# Editing a minibinder against an SRPBCC family protein from Roseateles

The binder covered a largely nonpolar surface on an SRPBCC family protein from an unclassified Roseateles. A short target helix rich in alanine formed its center, bordered by proline-rich loops and acidic side chains.

Target sequence, possibly one domain of the protein: MIADVSLSREYVLDAPPQVVFAAWTDPAALLQWWCPGPAHATHAELDVRAGGRYEIRMTAGPGGEPQVVSGEYVAVEPPHRLVMTWHARGTPHDNGDASLLTVELHPHPRGTRLALLHERLPTGSGASYSGGWAAVLQALSRFVQPPSAA

Starting minibinder, 74 residues: SSGLDYESMSPEERKLFYAIYKVAIAYLRAKSRREKRRLRREARRLRREARRSGNPELLRMAEELLEVIERSLR

This is the structural model for those sequences.
Amino acid sequence: MIADVSLSREYVLDAPPQVVFAAWTDPAALLQWWCPGPAHATHAELDVRAGGRYEIRMTAGPGGEPQVVSGEYVAVEPPHRLVMTWHARGTPHDNGDASLLTVELHPHPRGTRLALLHERLPTGSGASYSGGWAAVLQALSRFVQPPSAA
Amino acid sequence: SSGLDYESMSPEERKLFYAIYKVAIAYLRAKSRREKRRLRREARRLRREARRSGNPELLRMAEELLEVIERSLR
């Protein structure tokens, strides 16, 4: 009997939903911002359609073990919603089971309110995923923000 | 749904949606102000096409994209 862990986050991004959706669904864009903690993406293949598969390969640099996240898109509803299964390998929490990630992008006066729900996480992984998502979403916020105003 | 319903769009509306999405991708990849100015011109064209389409959600998408590009150039 394995107890499921879930986490949720909301973040307001200074870009409209179609730009945020593009950042999540274009491999070249994703490689620029996907950095959970000390790791960053080095390769991404994304077949962004319901039933399509994806793989994101990451490294923490010298001495870091490679990590791979892969899965299947359960729902692709541009520009507002992605649902995908999530299997992380090369982490201490890899128990062979897939978790489920839902990303929703809601219009907001400042751009987008991103709502993230990550369900069926391995027991004991909550702090790690909470920290990783905090770093990733902060990087996404910087990546989609218009650079200039200054 | 209260937003864009991609599955119910006509082939012409889907083509316009993908054009807007491609400009959003190019905007995220843009490295220079010259490239962003080119994308602003494209976004203005797509806004005119979205207005002509009569689809208010596509018009909103195009207007929002143009606005973020314009802010990045100020």
């Amino acid at each position: 009997m394995i107890a499921d862990v879930s986490l949720s986050r909301e973040y307001v991004l200074d870009a409209p939903p179609q730009v945020v959706f593009a950042a999540w669904t274009d491999p070249a864009a994703l490689l620029q911002w996907w950095c959970p903690g000390p790791a960053h993406a080095t390769h991404a293949e994304l077949d962004v359609r319901a039933g399509g598969r994806y793989e994101i390969r990451m490294t923490a640099g010298p001495g870091g073990e490679p990590q791979v996240v892969s899965g299947e898109y359960v729902a692709v509803e541009p520009p507002h919603r992605l649902v995908m299964t999530w299997h992380a390998r090369g982490t201490p929490h890899d128990n062979g089971d897939a978790s489920l990630l839902t990303v929703e992008l809601h219009p907001h006066p400042r751009g987008t309110r991103l709502a993230l729900l990550h369900e069926r996480l391995p027991t004991g992984s909550g702090a790690s995923y909470s920290g990783g998502w905090a770093a990733v979403l902060q990087a996404l916020s910087r990546f989609v923000q218009p650079p200039s105003a200054a | 749904s209260s937003g864009l319903d991609y599955e119910s769009m006509s082939p012409e509306e889907r083509k316009l949606f993908y054009a807007i999405y491609k400009v959003a991708i190019a905007y995220l990849r843009a490295k220079s102000r010259r490239e962003k100015r080119r994308l602003r011109r494209e976004a203005r064209r797509l806004r005119r096409e979205a207005r002509r389409s009569g689809n208010p959600e596509l018009l909103r998408m195009a207007e929002e994209l143009l606005e973020v590009i314009e802010r990045s150039l100020r």

The binder's first helix lay across target Val19, Ala22 and Ala23, its third helix met target Pro16 and Pro146, and its N-terminal loop reached target Pro79. All structures and outcomes here were computed predictions, not laboratory measurements. Each trial edited the best design so far, called the reference.

## Trial 1: positions 25 and 31

Changing isoleucine 25 and lysine 31 both to phenylalanine was computed to be strongly unfavorable. Binder Ile25 had rested against target Asp26, while Lys31 only grazed target Gln32. The variant had no reliable pose; a ring may have fitted poorly beside the aspartate.

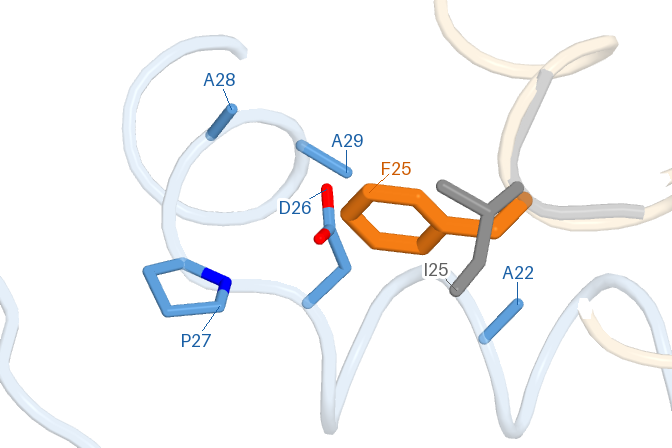
Isoleucine 25 to phenylalanine, overlaid on the reference pose near target Ala22 and Asp26, with the old side chain gray, the new orange and target residues blue. The close-ups each come from a single predicted structure, whose polar contacts are dashed; some don't hold up in repeat predictions, and the text doesn't count them.

## Trial 2: positions 28 and 61

Leucine 28 to tyrosine, with methionine 61 to serine, was computed to be highly unfavorable. Binder Leu28 had nestled among target Val19, Ala22, Ala23, Ala29 and Phe143, and Met61 against target Gln18. No dependable pose emerged, perhaps because tyrosine overfilled that nonpolar hollow or serine removed packing.

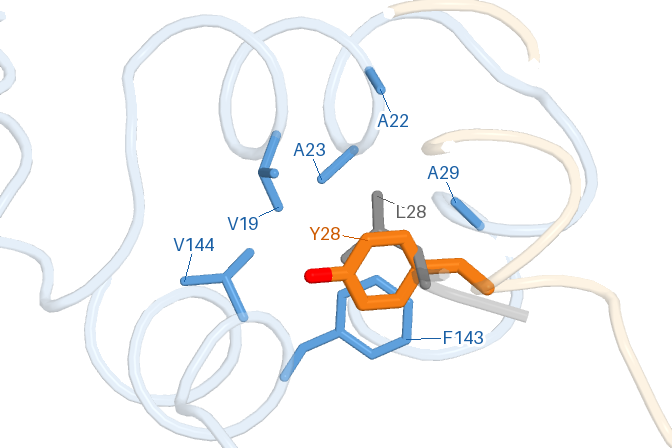
Leucine 28 to tyrosine among target Val19, Ala23 and Phe143.

## Trial 3: positions 71 and 74

Arginine 71 to leucine and arginine 74 to aspartate were together computed to be very unfavorable. Binder Arg71 had formed a salt bridge with target Asp14, which leucine cannot do; Arg74 had no lasting partner. The variant's placement was uncertain, leaving the cause open.

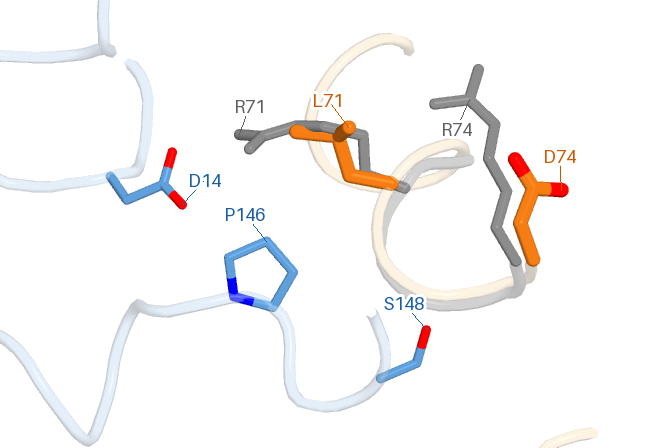
Arginine 71 to leucine and arginine 74 to aspartate, overlaid on the reference pose near target Asp14 and Pro146.

## Trial 4: positions 27 and 29

For tyrosine 27 to alanine with arginine 29 to asparagine, the computed outcome was strongly unfavorable. These edits removed a ring lying against target Val19 and a positive charge paired with target Asp26. Either loss might explain why no credible pose remained.

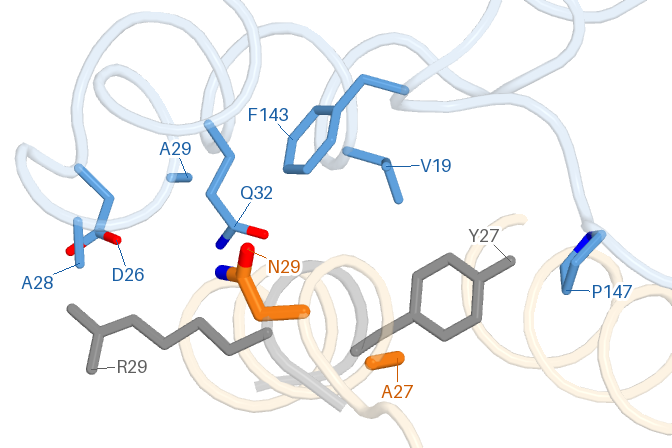
Tyrosine 27 to alanine and arginine 29 to asparagine, overlaid on the reference pose near target Val19 and Asp26.

## Trial 5: positions 25 and 74

Isoleucine 25 to tryptophan, alongside arginine 74 to tyrosine, was computed to be severely unfavorable. The pose was unresolved. Since binder Arg74 had made no persistent contact, the likelier cause was another large ring beside target Asp26.

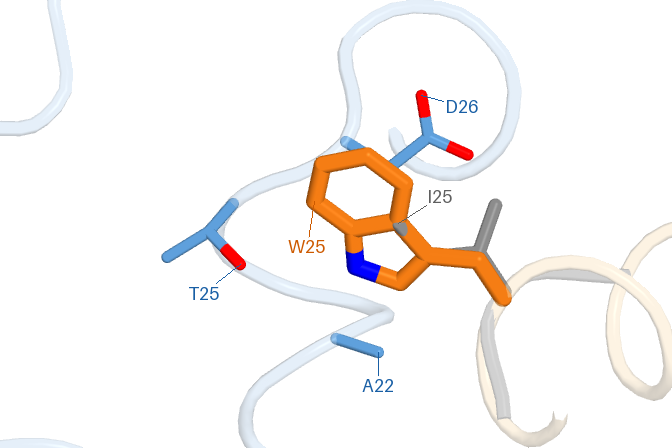
Isoleucine 25 to tryptophan beside target Ala22, Thr25 and Asp26.

## Trial 6: positions 29 and 71

Combining arginine 29 to tryptophan with arginine 71 to lysine was computed to be highly unfavorable. Lysine kept a charge that could suit target Asp14, whereas tryptophan could not replace the salt bridge to target Asp26. That pointed tentatively to position 29, though no trustworthy pose was available.

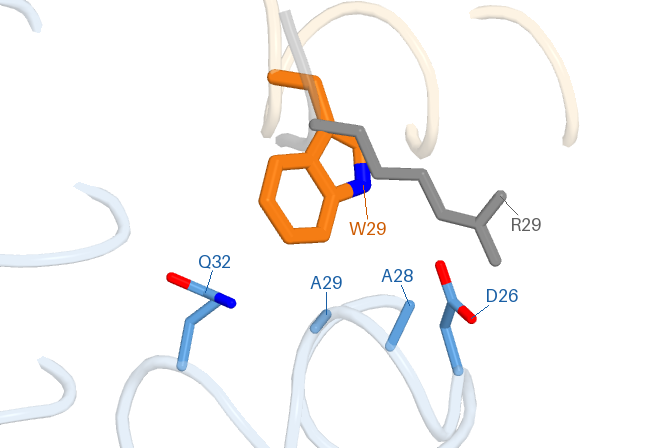
Arginine 29 to tryptophan near target Asp26, Ala28 and Ala29.

## Trial 7: positions 3 and 74

Glycine 3 to leucine, with arginine 74 to glutamate, was computed to be favorable. Where glycine had only brushed target His80, leucine packed against His80 and Pro107. Binder Leu4 gained a backbone hydrogen bond to target His80, and Tyr6 reached target Pro78. Position 74 stayed unengaged, so a better-anchored loop was the plausible explanation. This variant became the reference.

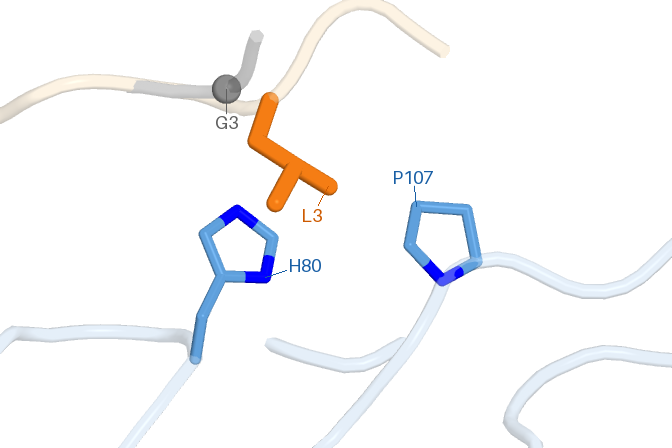
Glycine 3 to leucine beside target His80 and Pro107.

## Trial 8: positions 36 and 68

Together, lysine 36 to glutamate and valine 68 to phenylalanine were computed to be favorable. The ring kept valine's contacts with target Pro16 and Pro146 and added Ala15 and Val19. That broader nonpolar packing probably outweighed the loss of binder Arg71's salt bridge and of Lys36's faint contact with target Pro147. Both edits were carried forward.

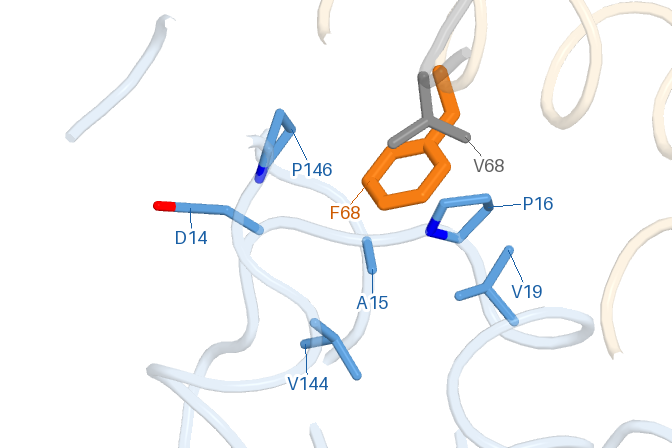
Valine 68 to phenylalanine among target Ala15, Pro16, Val19 and Pro146.

## Trial 9: positions 28 and 29

Leucine 28 to phenylalanine plus arginine 29 to aspartate was computed to be strongly unfavorable. Phenylalanine kept leucine's partners and added target Val144, but aspartate put a negative charge beside target Asp26. Repulsion replacing a salt bridge seemed the likelier problem, although crowding was not excluded.

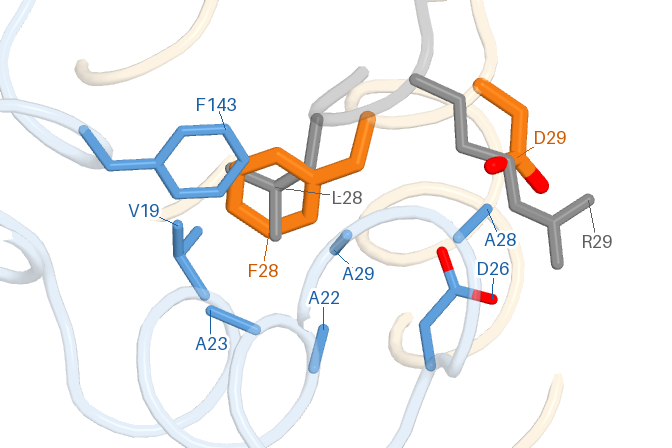
Leucine 28 to phenylalanine and arginine 29 to aspartate near target Val19, Asp26 and Phe143.

## Trial 10: positions 25 and 68

The computed effect of isoleucine 25 to valine with phenylalanine 68 to leucine was plainly unfavorable. Valine lost target Ala22, which isoleucine had touched in this reference, and leucine lost target Ala15. Each smaller side chain covered less nonpolar surface, so either could have contributed.

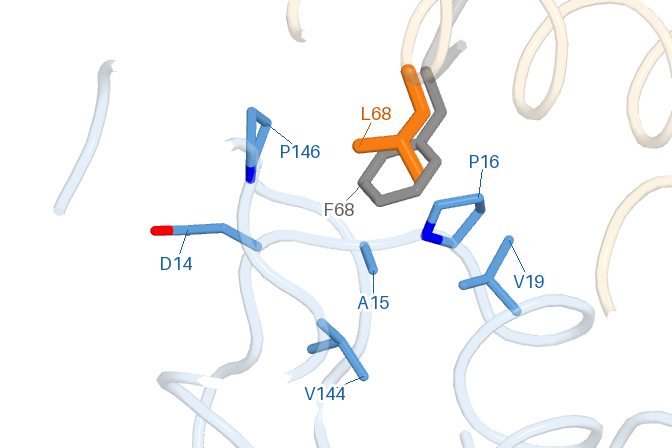
Phenylalanine 68 to leucine near target Ala15, Pro16 and Pro146.

## Trial 11: positions 21 and 64

Tyrosine 21 to asparagine and glutamate 64 to lysine were computed to be very unfavorable as a pair. Asparagine kept target Ala22 but lost tyrosine's packing with target Phe21 and hydrogen bond to Thr25, presumably for lack of reach. Lysine barely met target Pro16, where glutamate had packed. The binder shifted, loosening its N-terminal contacts while its Lys22 found target Asp26.

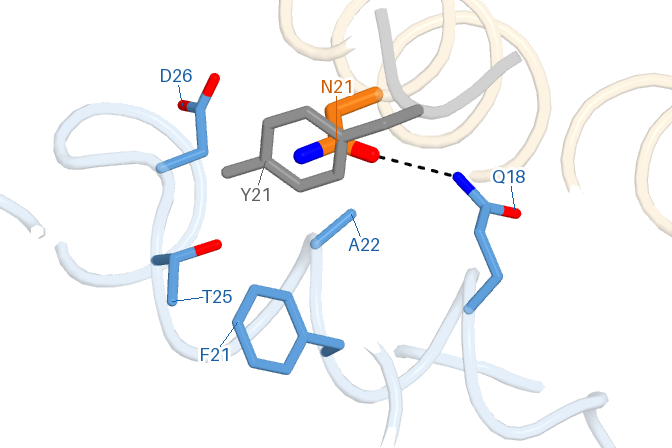
Tyrosine 21 to asparagine beside target Phe21, Ala22 and Thr25.

## Trial 12: positions 24 and 71

Alanine 24 to histidine, with arginine 71 to isoleucine, was computed to be severely unfavorable. No reliable pose was found. Binder Arg71 had by now only skimmed the target, while Ala24 sat against target Val19, so lack of room for histidine was a reasonable suspicion.

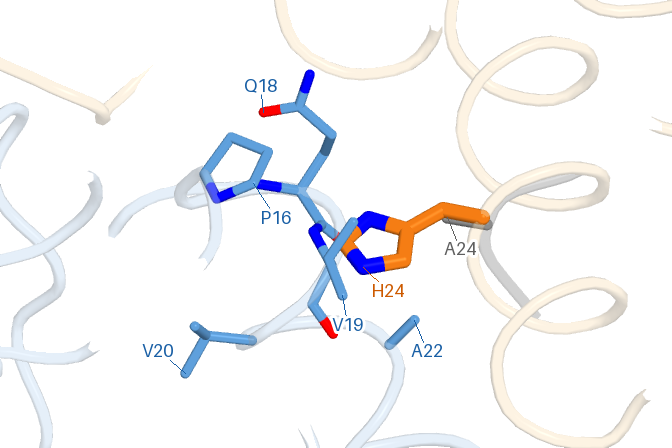
Alanine 24 to histidine, overlaid on the reference pose near target Gln18, Val19 and Ala22.

## Trial 13: positions 31 and 68

Lysine 31 to arginine, paired with phenylalanine 68 to methionine, was computed to be strongly unfavorable. Methionine lost target Pro16, suggesting that a flexible chain replaced the flat ring poorly. Position 31 lost only a glancing contact with target Gln32. These modest changes did not fully explain so large a drop.

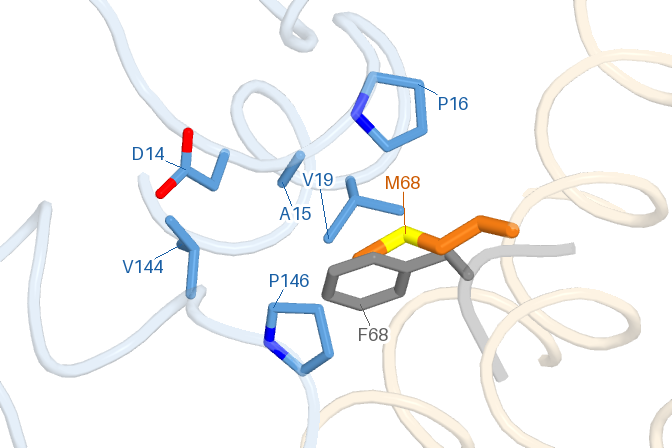
Phenylalanine 68 to methionine near target Pro16, Val19 and Pro146.

## Trial 14: positions 4 and 25

Changing leucine 4 and isoleucine 25 both to valine was computed to be favorable, and this variant became the reference. Binder Val4 kept target Pro79 and the backbone hydrogen bond to His80, while Val25 kept target Ala22 and Asp26. The unchanged contacts did not explain the gain, but valine's acceptability at 25 cast suspicion on Leu68 in trial 10.

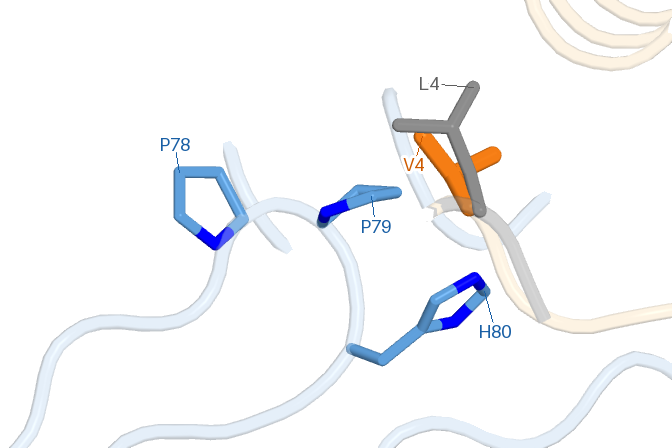
Leucine 4 to valine beside target Pro78, Pro79 and His80.

## Trial 15: positions 32 and 72

Serine 32 to threonine with serine 72 to alanine was computed to be neutral, so the reference stood. Position 32 stayed clear of the target, and alanine met target Pro146 as serine had, suggesting that the hydroxyl was dispensable.

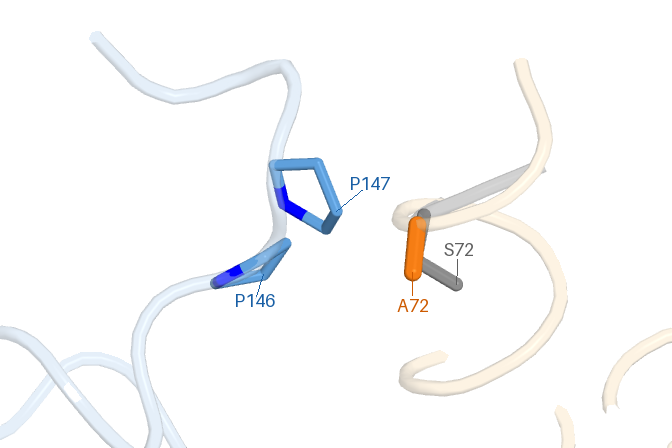
Serine 72 to alanine beside target Pro146 and Pro147.

## Trial 16: positions 3 and 27

A plainly unfavorable outcome was computed for leucine 3 to proline with tyrosine 27 to lysine. Proline kept target His80 but lost Pro107, and binder Val4's backbone hydrogen bond disappeared, perhaps because proline constrained the loop. Position 27 only grazed target Pro147 with either side chain.

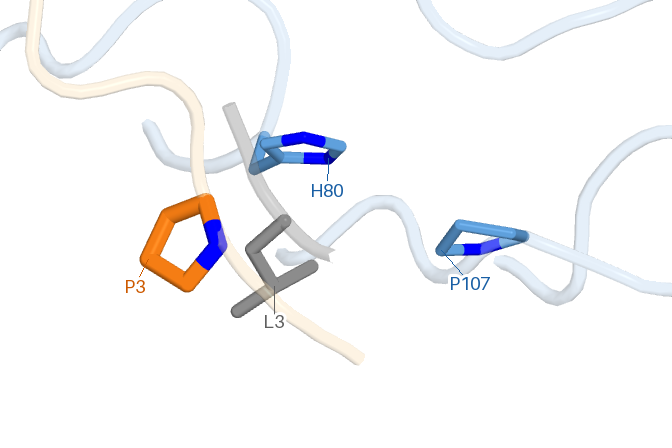
Leucine 3 to proline near target His80 and Pro107.

## Trial 17: positions 6 and 17

Tyrosine 6 to threonine and phenylalanine 17 to isoleucine were computed to be about neutral, and neither was kept. Threonine largely withdrew from target Pro78, while isoleucine held Pro78 but lost Pro79. Binder Tyr18 now packed against target Pro78, possibly compensating.

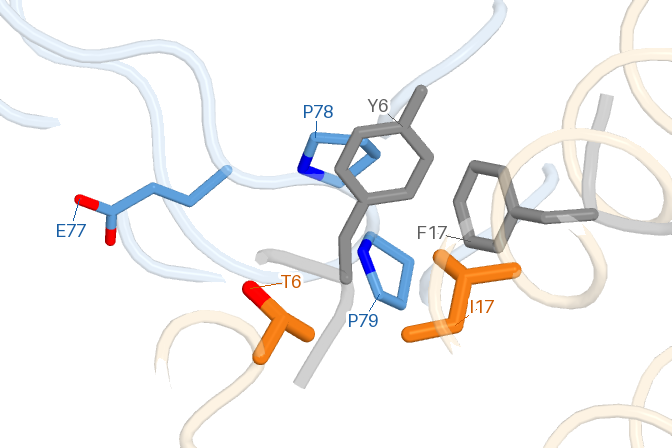
Tyrosine 6 to threonine and phenylalanine 17 to isoleucine near target Glu77, Pro78 and Pro79.

## Trial 18: positions 17 and 24

Phenylalanine 17 to tyrosine, with alanine 24 to lysine, was computed to be highly unfavorable. The pose was indeterminate. Tyrosine added only a hydroxyl to the ring against target Pro78 and Pro79, so a long, charged lysine beside target Val19 seemed the greater disruption.

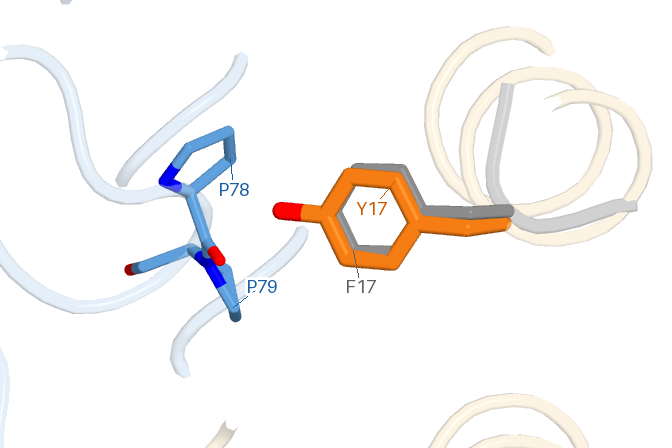
Phenylalanine 17 to tyrosine, overlaid on the reference pose near target Pro78 and Pro79.

## Trial 19: positions 17 and 68

The computed effect of phenylalanine 17 to valine with phenylalanine 68 to histidine was neutral, leaving the reference unchanged. Valine kept target Pro78 but lost Pro79. Histidine gave up packing with target Val19 and Val144, but hydrogen-bonded to the Val144 backbone and retained Ala15, Pro16 and Pro146. A flat ring apparently suited this site even when polar.

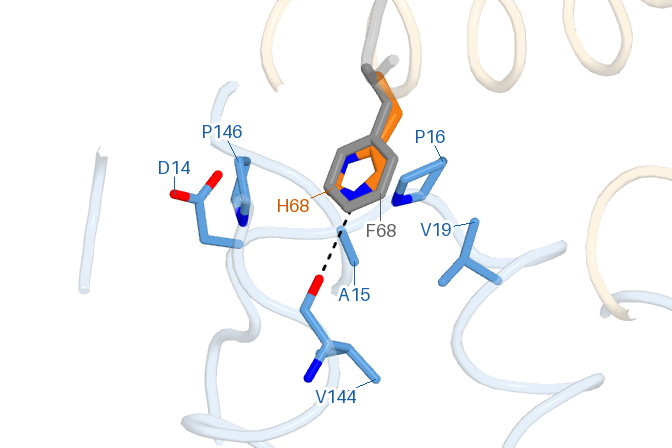
Phenylalanine 68 to histidine among target Ala15, Pro16, Val144 and Pro146.

## The final design and what the target wants

The best design came from trial 14 and was computed to be far more favorable than the start, with a confidently predicted interface. It carried the edits that gave Leu3, Val4, Val25, Glu36, Phe68 and Glu74.

Final sequence: SSLVDYESMSPEERKLFYAIYKVAVAYLRAKSRREERRLRREARRLRREARRSGNPELLRMAEELLEFIERSLE

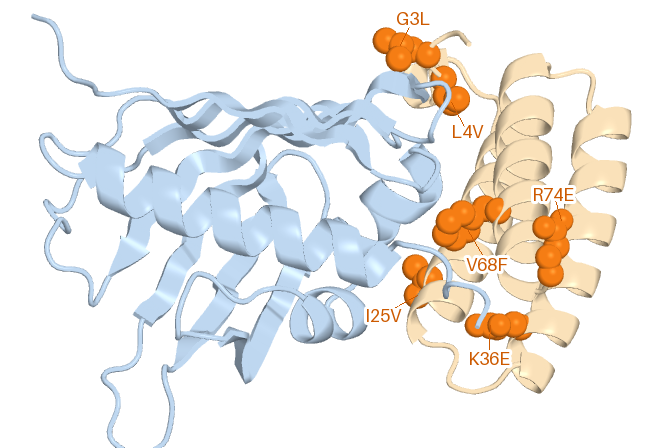
The final complex, with the target pale blue, the binder pale orange and side chains differing from the start as orange spheres.

Because edits came in pairs, preferences at single positions remain inferences. Along the first helix, the predictions favor Tyr21 against target Phe21 and Thr25, a small Ala24 against target Val19, compact Val25, Leu28 in the nonpolar hollow, and Arg29 paired with target Asp26. They also favor Leu3 against target His80 and Pro107, Val4 beside it, and a flat ring at 68 spanning target Ala15, Pro16 and Pro146. Positions 6, 17 and 72 appeared more forgiving.

The predictions argue against bulk at binder positions 24, 25 and 28, loss of positive charge at 29, proline at 3, and leucine or methionine in place of the ring at 68.